Designing a helical minibinder against Hcp

How does a small helical protein hold on to a surface made largely of strands and loops? At this site, a methionine and a few small side chains lie among charged residues and exposed backbone. A binder must cover the nonpolar parts while compensating the polar groups for the water they lose. Our target is Hcp from Hyphomicrobiales, the tube protein of the type VI secretion system.

Here is the target: MAEDRTYLKLDGVDGEVTDAKFTKQIQIIGEVTWSVSNMGAGLGAGGASGASGGAKADFSDISFMKRVDRTTPVFMQACATGKHFENAVFSEVETAGDGTSNLRRETKLTDVMVRSFARSGDVDSVHFTFSKIEYKYIERDSKGKETPHSAAYDLAKAQKV

And here is the 63-residue binder we start from: DRIEREVKEGAENMSWEEFIRKYYEVLEKFEKERGRKLTKEEKSAVFSRAGQIYLKAQREKNQ

A model of the two together, with the target as the first chain:
Amino acid sequence: MAEDRTYLKLDGVDGEVTDAKFTKQIQIIGEVTWSVSNMGAGLGAGGASGASGGAKADFSDISFMKRVDRTTPVFMQACATGKHFENAVFSEVETAGDGTSNLRRETKLTDVMVRSFARSGDVDSVHFTFSKIEYKYIERDSKGKETPHSAAYDLAKAQKV
Amino acid sequence: DRIEREVKEGAENMSWEEFIRKYYEVLEKFEKERGRKLTKEEKSAVFSRAGQIYLKAQREKNQ
């Protein structure tokens, strides 16, 4: 727990991580944050309205911080120009007592753009947009057996309900 | 050009989700008209240009 690490693999961008399993990825500082809410839940269900889609998912951007590194100019330019990245993958890794690195959570984004970028001292603050998010939690029992639990949401399809 | 123009209409009032839906709608029409799918590199370039238009429109709205 005290040794948790989070890495970002961003298509076409080489970071400074030297860990053998995460070579050239980007090291994240602190937490990767996102939320989803359903602001219309319960409004259309009991009404006489024909609006079947009264409840809609509202995802925040993905918010995170990274160390200022060689990718900092890349993020600045990407934000300014609206550069598209096909995939971004956040890997939340726990170091086991025997030194083994275990992936615990994975967040995969499709069609990523940098909505905002801010540099302050040695820290870059970043917000990503996306067209699809996949979240995986890896359950690990006392014997080391891993069971993945995952779900995904595609923003492009939300309006067709 | 065409994709950029269609996105530019109303971009300042689109949510991100609306932009994404519009982008894929226009892309599908363009691929059908060409008779072939765009490569990954082509799609990325088109998305990037459309996204820049969207982001610029959003910044101008919020001045």
């Amino acid at each position: 727990m005290a040794e948790d690490r989070t890495y970002l693999k961003l298509d076409g961008v080489d970071g400074e991580v030297t860990d053998a399993k995460f070579t050239k990825q980007i090291q994240i500082i602190g937490e990767v944050t996102w939320s989803v809410s359903n602001m219309g839940a319960g409004l259309g269900a009991g009404g006489a309205s024909g609006a079947s889609g009264g409840a809609k998912a509202d995802f925040s951007d993905i918010s995170f911080m990274k160390r200022v590194d060689r990718t900092t100019p890349v993020f600045m330019q990407a934000c300014a120009t609206g550069k598209h990245f096909e995939n971004a993958v956040f890997s939340e890794v726990e170091t086991a007592g025997d030194g083994t690195s275990n992936l615990r959570r994975e967040t995969k984004l499709t069609d990523v753009m940098v909505r905002s970028f801010a540099r302050s001292g040695d820290v870059d603050s970043v917000h990503f947009t996306f067209s699809k998010i996949e979240y995986k939690y890896i359950e690990r029992d006392s014997k080391g057996k891993e069971t993945p639990h995952s779900a995904a949401y595609d923003l492009a399809k939300a309006q067709k309900v | 050009d065409r994709i950029e123009r269609e996105v530019k209409e109303g971009a300042e009032n689109m949510s991100w989700e609306e932009f994404i839906r519009k982008y894929y709608e226009v892309l599908e029409k363009f691929e059908k008209e060409r008779g072939r799918k765009l490569t990954k590199e082509e799609k990325s370039a088109v998305f990037s240009r459309a996204g820049q238009i969207y982001l610029k429109a959003q910044r101008e709205k919020n001045q």

Every structure and outcome you will meet is a computer prediction, and none is a measurement. The binder presents its second and third helices to Hcp. We compare each variant with the parent, the best design up to that point, and substitutions always belong to the binder.

1. We begin on helix 3 with K40A/S48N, which is predicted to bind worse. In the parent, K40 forms a salt bridge with the target's E86, and S48 hydrogen-bonds to the target backbone at G82. Alanine cannot supply the charge, and asparagine needs more room than serine. The variant has no reliable placement on Hcp, and either change could be responsible.

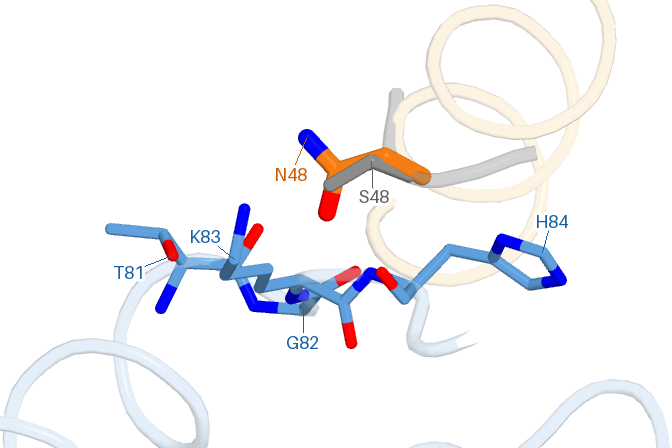
S48N beside the target's T81, G82, K83 and H84, with the old side chain gray, the new one orange and target residues blue. Throughout, dashed lines are the polar contacts of just the one model drawn; the text goes by what most predictions agree on, which may be fewer bonds.

2. With R21M/K40E, predicted binding is reduced. R21, on helix 2, only grazes the target's A156, while K40E puts a negative charge where the parent pairs with the target's E86. Repulsion is a plausible explanation, although without a dependable model of the complex we cannot clear the methionine.

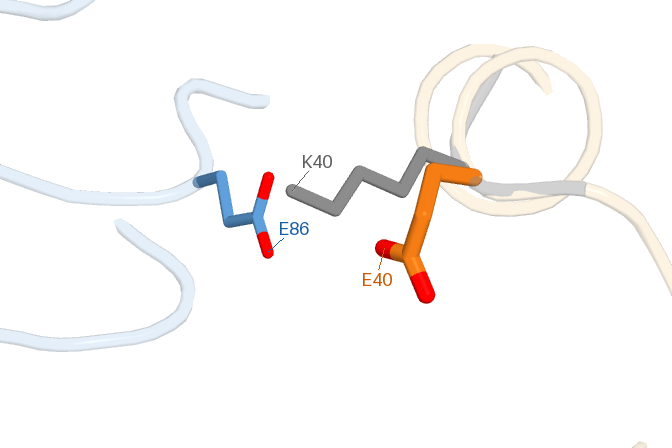
K40E and the target's E86, with the variant superimposed on the parent's pose.

3. Next comes W16Y/E17Q on helix 2, and it is predicted to bind worse. W16 lies against the target's M113 and T129 and hydrogen-bonds to the backbone of its F130. Tyrosine has a smaller ring system and a differently placed donor. Neutralizing E17 ought to ease repulsion from the target's D58, so suspicion falls on losing tryptophan, but the variant's position is too uncertain to check.

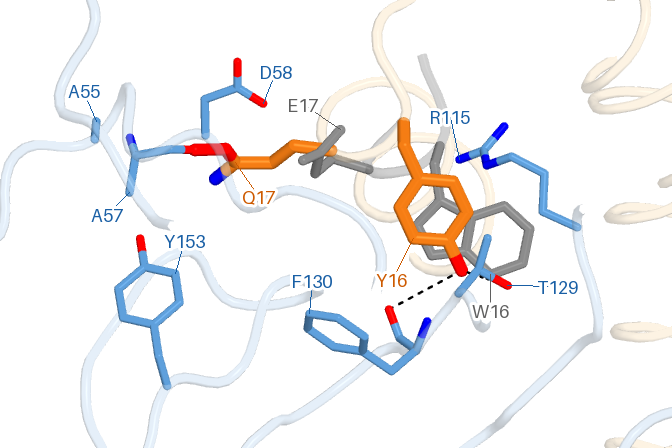
W16Y/E17Q with target residues including D58, T129 and F130.

4. For R21K/Q52M, predicted binding is improved. K21 rests against the target's A156 and Q159, where arginine made only a glancing contact with A156. On helix 3, M52 keeps glutamine's contact with the target's T81 and extends it to G82. A flexible, nonpolar side chain may cover this helix end at less cost than an amide that must shed water. Both substitutions go into the new parent, with the credit undivided.

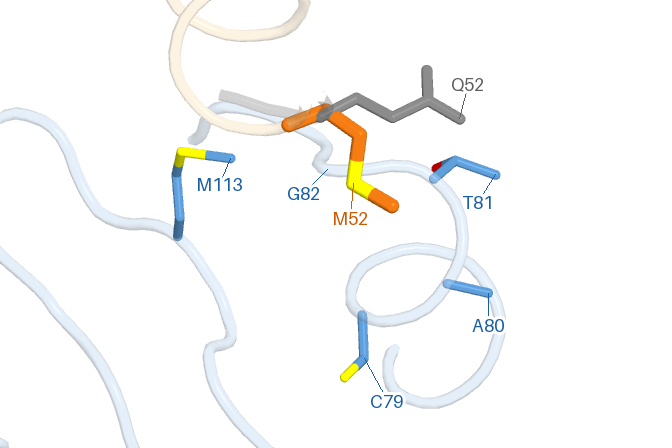
Q52M near the target's A80, T81, G82 and M113.

5. Now take E17S/F47Y, which is predicted to bind better. Y47 keeps phenylalanine's contacts with the target's H84, D111 and M113 and adds a hydrogen bond to the D111 backbone. S17 removes a charge and makes a backbone-mediated hydrogen bond with the target's Q159. Elsewhere, M52 reaches the target's M113, while I20, K21 and K40 give up some packing. The new hydrogen bonds may outweigh those losses, and we carry both substitutions forward.

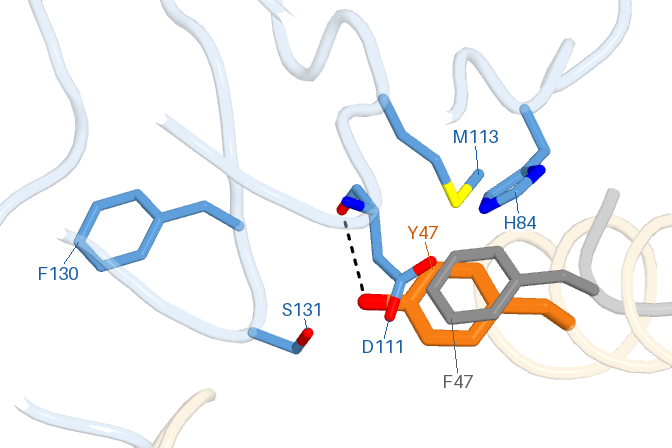
F47Y with the target's H84, D111 and M113.

6. K40R/Y54F looks conservative, and it is predicted to bind worse. R40 retains the salt bridge to the target's E86 and adds packing against it. F54, like the tyrosine before it, merely brushes the target's R115, and I20 recovers contact with the target's S131. These contacts do not explain the decline.

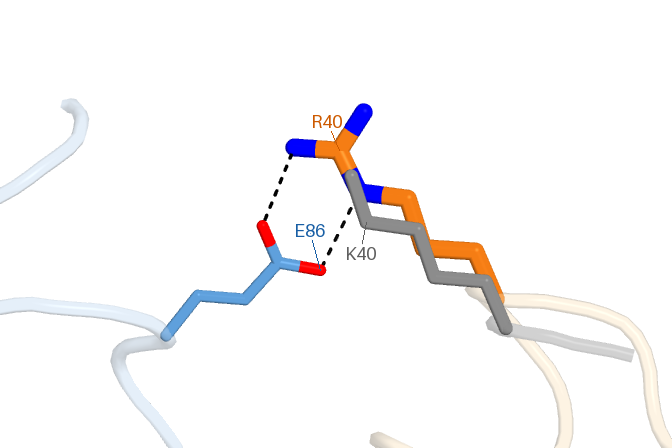
K40R next to the target's E86.

7. With E18N/Y47F, predicted binding is sharply reduced. On helix 2, N18 loses glutamate's salt bridge to the target's K56. F47 keeps the ring contacts but lacks the hydroxyl for bonding to the target's D111 backbone. M52 also leaves the target's M113, although I20 and K21 regain packing. The lost polar interactions are the likely cost, in proportions we cannot tell.

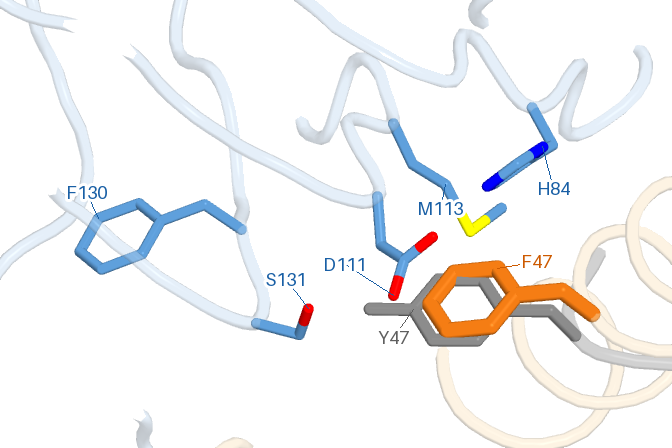
Y47F with the target's H84, D111 and M113.

8. The pair S48N/G51A is predicted to bind far worse. In the parent, S48 bonds to the target's G82 backbone, and G51, a turn further along helix 3, just touches the target's M113. Both substitutions add bulk where the helix approaches Hcp. Crowding is a reasonable guess, but no trustworthy complex emerges to confirm it.

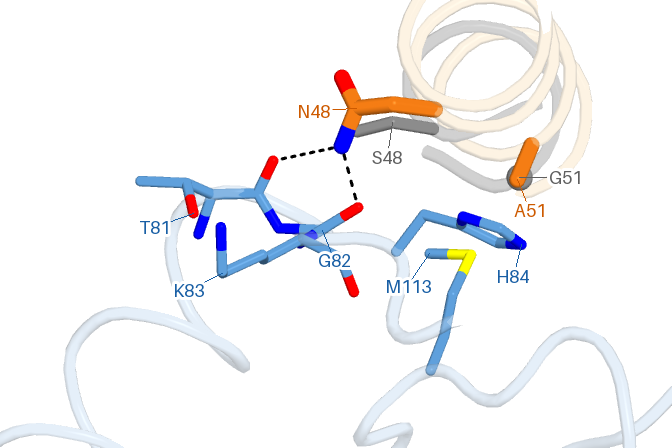
S48N/G51A near the target's T81, G82, H84 and M113.

9. What about S17F/K40H? Predicted binding is greatly reduced. F17 trades the hydrogen bond with the target's Q159 for contacts with its A57, D58, Y153 and L155. H40 still touches and hydrogen-bonds to the target's E86, but histidine is mostly neutral and the salt bridge is gone. That loss, or covering the charged D58 with a nonpolar ring, may cost more than the extra packing returns.

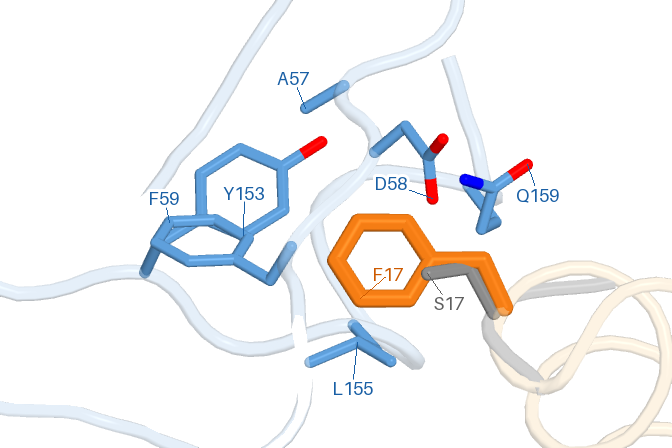
S17F among the target's A57, D58, Y153, L155 and Q159.

10. Y47S/Y54K, both on helix 3, is predicted to bind much worse. Serine keeps a hydroxyl but is too short to stand in for tyrosine across the target's H84, D111 and M113. K54 brings a positive charge near the target's R115. Either could account for the failure to find a convincing binding mode.

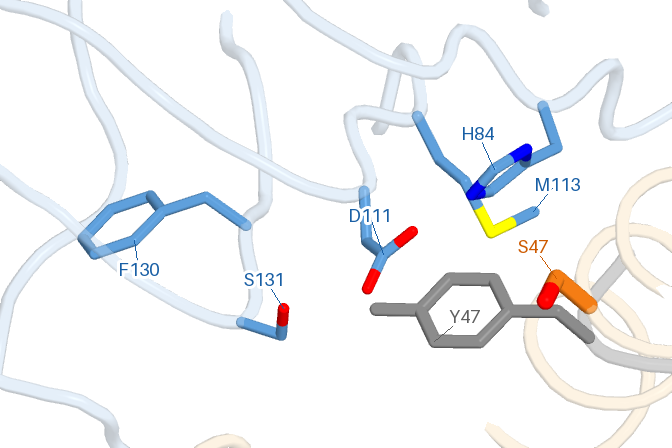
Y47S with the target's H84, D111 and M113.

11. When we try Y24Q/S48H, predicted binding is strongly reduced. The parent's Y24 reaches from helix 2 to hydrogen-bond with the target's D111 and lean on its A156. Glutamine is shorter and has no ring, while histidine puts a ring in the space serine uses beside the target's G82. The variant cannot be placed with confidence, so both explanations remain inferences.

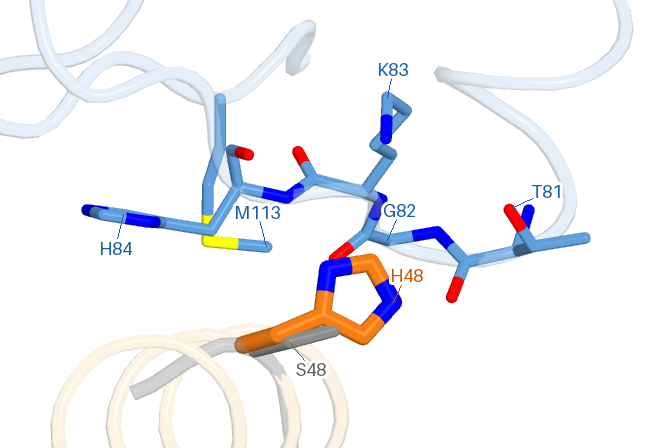
S48H by the target's T81, G82 and H84, with the variant superimposed on the parent's pose.

12. The variant Y47H/Y54Q is predicted to bind far worse. Histidine is aromatic and can form hydrogen bonds, but probably cannot span the distance tyrosine covers to the target's D111 backbone. Y54 has only a marginal contact with the target's R115, making position 47 the likelier cause, though the modelled complex is too uncertain to say.

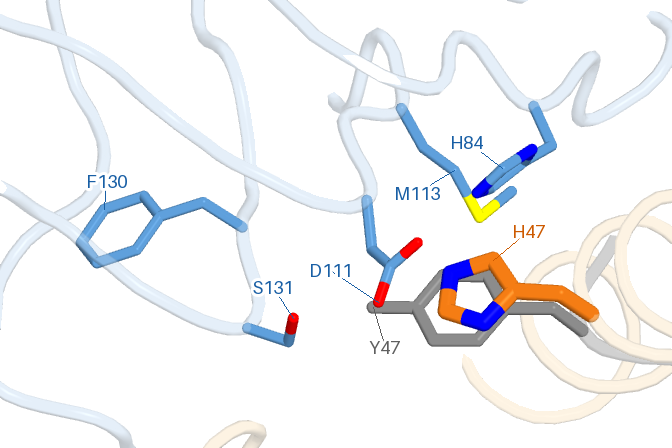
Y47H with the target's H84, D111 and M113.

13. Here is a single substitution on helix 2, Y23F, and predicted binding is improved. Neither residue makes a lasting contact with Hcp. Yet I20 regains the target's S131, K21 regains its A156, and K43 forms a salt bridge with its D111. The effect appears indirect: removing the hydroxyl may change how the binder's helices sit together. F23 joins the parent.

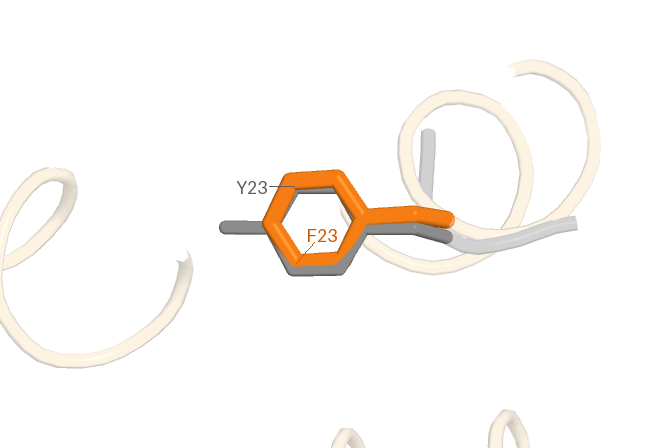
Y23F, with no target residue close enough to be drawn.

14. With S44H on helix 3, predicted binding is essentially unchanged. S44 touches the target's H84 and hydrogen-bonds to it. Histidine also bonds to H84, adding a hydrogen bond to its backbone, but the packing contact drops away. This looks like an even exchange, and the parent keeps serine.

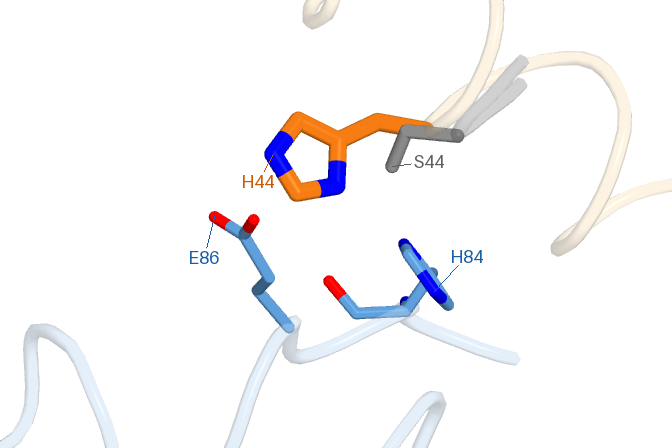
S44H beside the target's H84 and E86.

15. E18Q/Y47S is predicted to bind far worse. Q18 loses the salt bridge to the target's K56, and S47 offers just a hydrogen bond to the target's H84 in place of tyrosine's broad contact. The binder shifts: W16 exchanges its backbone partner on the target from F130 to D111, and I20 leaves the target's S131 and L155. Perhaps the tyrosine ring helps fix the binder's position, though E18Q may contribute too.

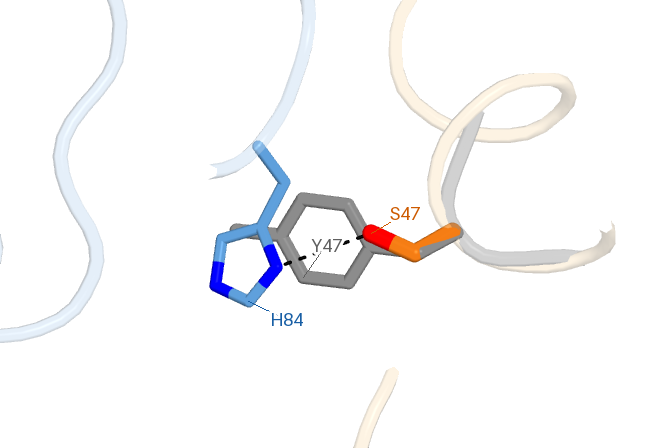
Y47S and the target's H84, with the parent superimposed on the variant's pose.

16. For Y47R/S48N, predicted binding is heavily reduced. Arginine could in principle pair with the target's D111, but it is unlikely to cover M113 and H84 as a ring does. Asparagine again replaces the serine that bonds to the target's G82. With both neighbors altered, no credible arrangement on Hcp is found.

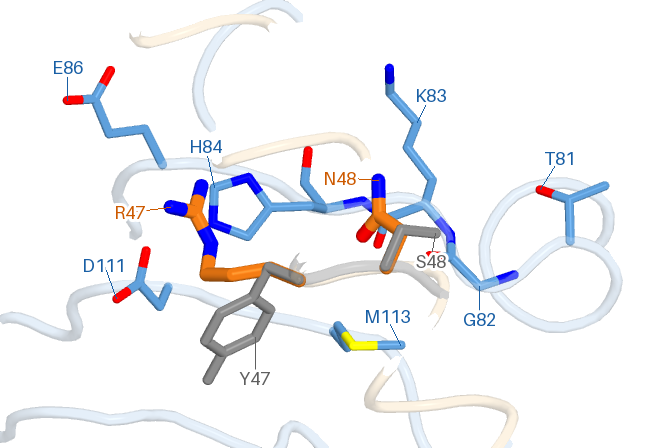
Y47R/S48N near the target's G82, H84, D111 and M113, with the variant superimposed on the parent's pose.

17. Toward the end of helix 3, Y54V/Q58E is predicted to bind better. V54 gives up tyrosine's slight contact with the target's R115, while E58 forms a salt bridge with that arginine, where glutamine had no steady partner. Charge pairing is the natural explanation, and the smaller valine may make room for it. Both substitutions enter the parent.

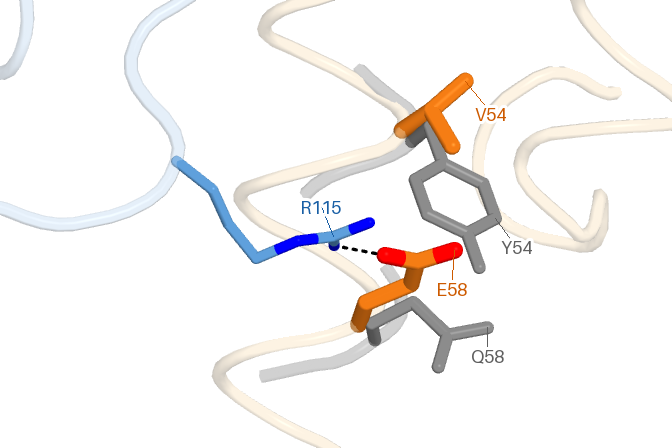
Y54V/Q58E beside the target's R115.

18. K21E/S48R is predicted to bind much worse. Glutamate reverses the charge of a lysine that rests on the target's A156, and arginine puts a long side chain against the target's G82 loop. No reliable complex results. Every larger residue tried at position 48 shares this fate, which suggests a tight space, although each comes with another substitution.

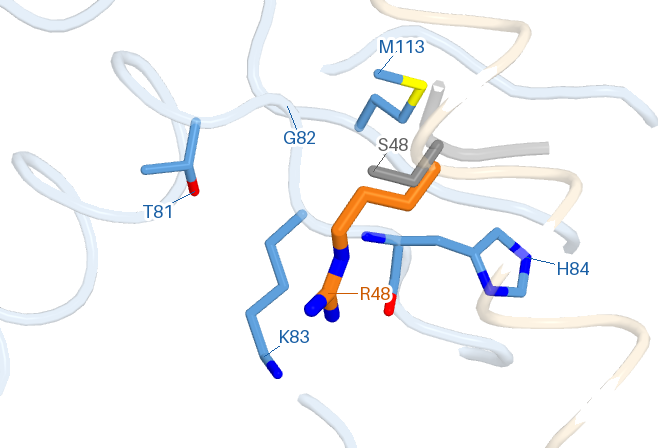
S48R by the target's T81, G82, K83 and H84, with the variant superimposed on the parent's pose.

19. With W16Q/S44A, predicted binding is severely reduced. Glutamine can donate a hydrogen bond but lacks the broad indole that lies on the target's T129 while bonding to the F130 backbone. Alanine cannot hydrogen-bond to the target's H84 through its side chain. Both losses may matter, and the binder no longer settles into a well-defined position.

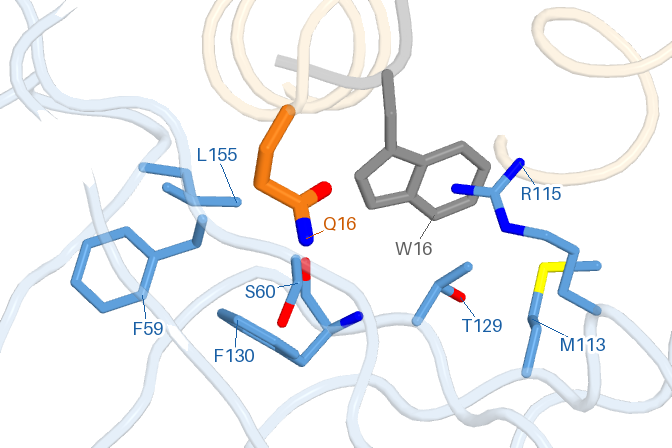
W16Q near the target's M113, T129 and F130, with the variant superimposed on the parent's pose.

The best design is therefore variant 17, carrying E17S/R21K/Y23F/F47Y/Q52M/Y54V/Q58E. It is predicted to bind far better than the starting design, with a confidently modelled interface.

Its sequence is: DRIEREVKEGAENMSWSEFIKKFYEVLEKFEKERGRKLTKEEKSAVYSRAGMIVLKAEREKNQ

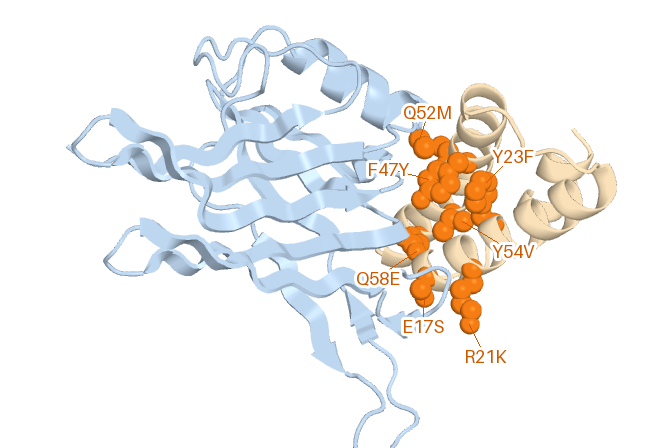
The final complex, with the target pale blue, the binder pale orange and side chains that differ from the start shown as orange spheres.

So what does Hcp want from a binder? The predictions favor aromatic side chains that both cover surface and make a hydrogen bond: W16 at the target's T129 and F130, Y24 at its D111 and A156, and Y47 across its H84, D111 and M113. Nonpolar packing comes from I20 on the target's S131, L155 and A156, and from M52 on its T81 and G82. They favor a small serine at 48 for the target's G82 backbone, and a hydrogen-bonding residue at 44, where serine and histidine serve about equally.

Around this center, the predictions favor complementary charges: K40 for the target's E86, K43 for its D111, and E58 for its R115, which the binder's L55 and R59 also contact. Away from the interface, they prefer phenylalanine to tyrosine at 23. With the caution that most substitutions come in pairs, they argue against adding bulk at 48 and 51, replacing the aromatics at 16, 24 and 47, or giving up K40 or the charge at 18.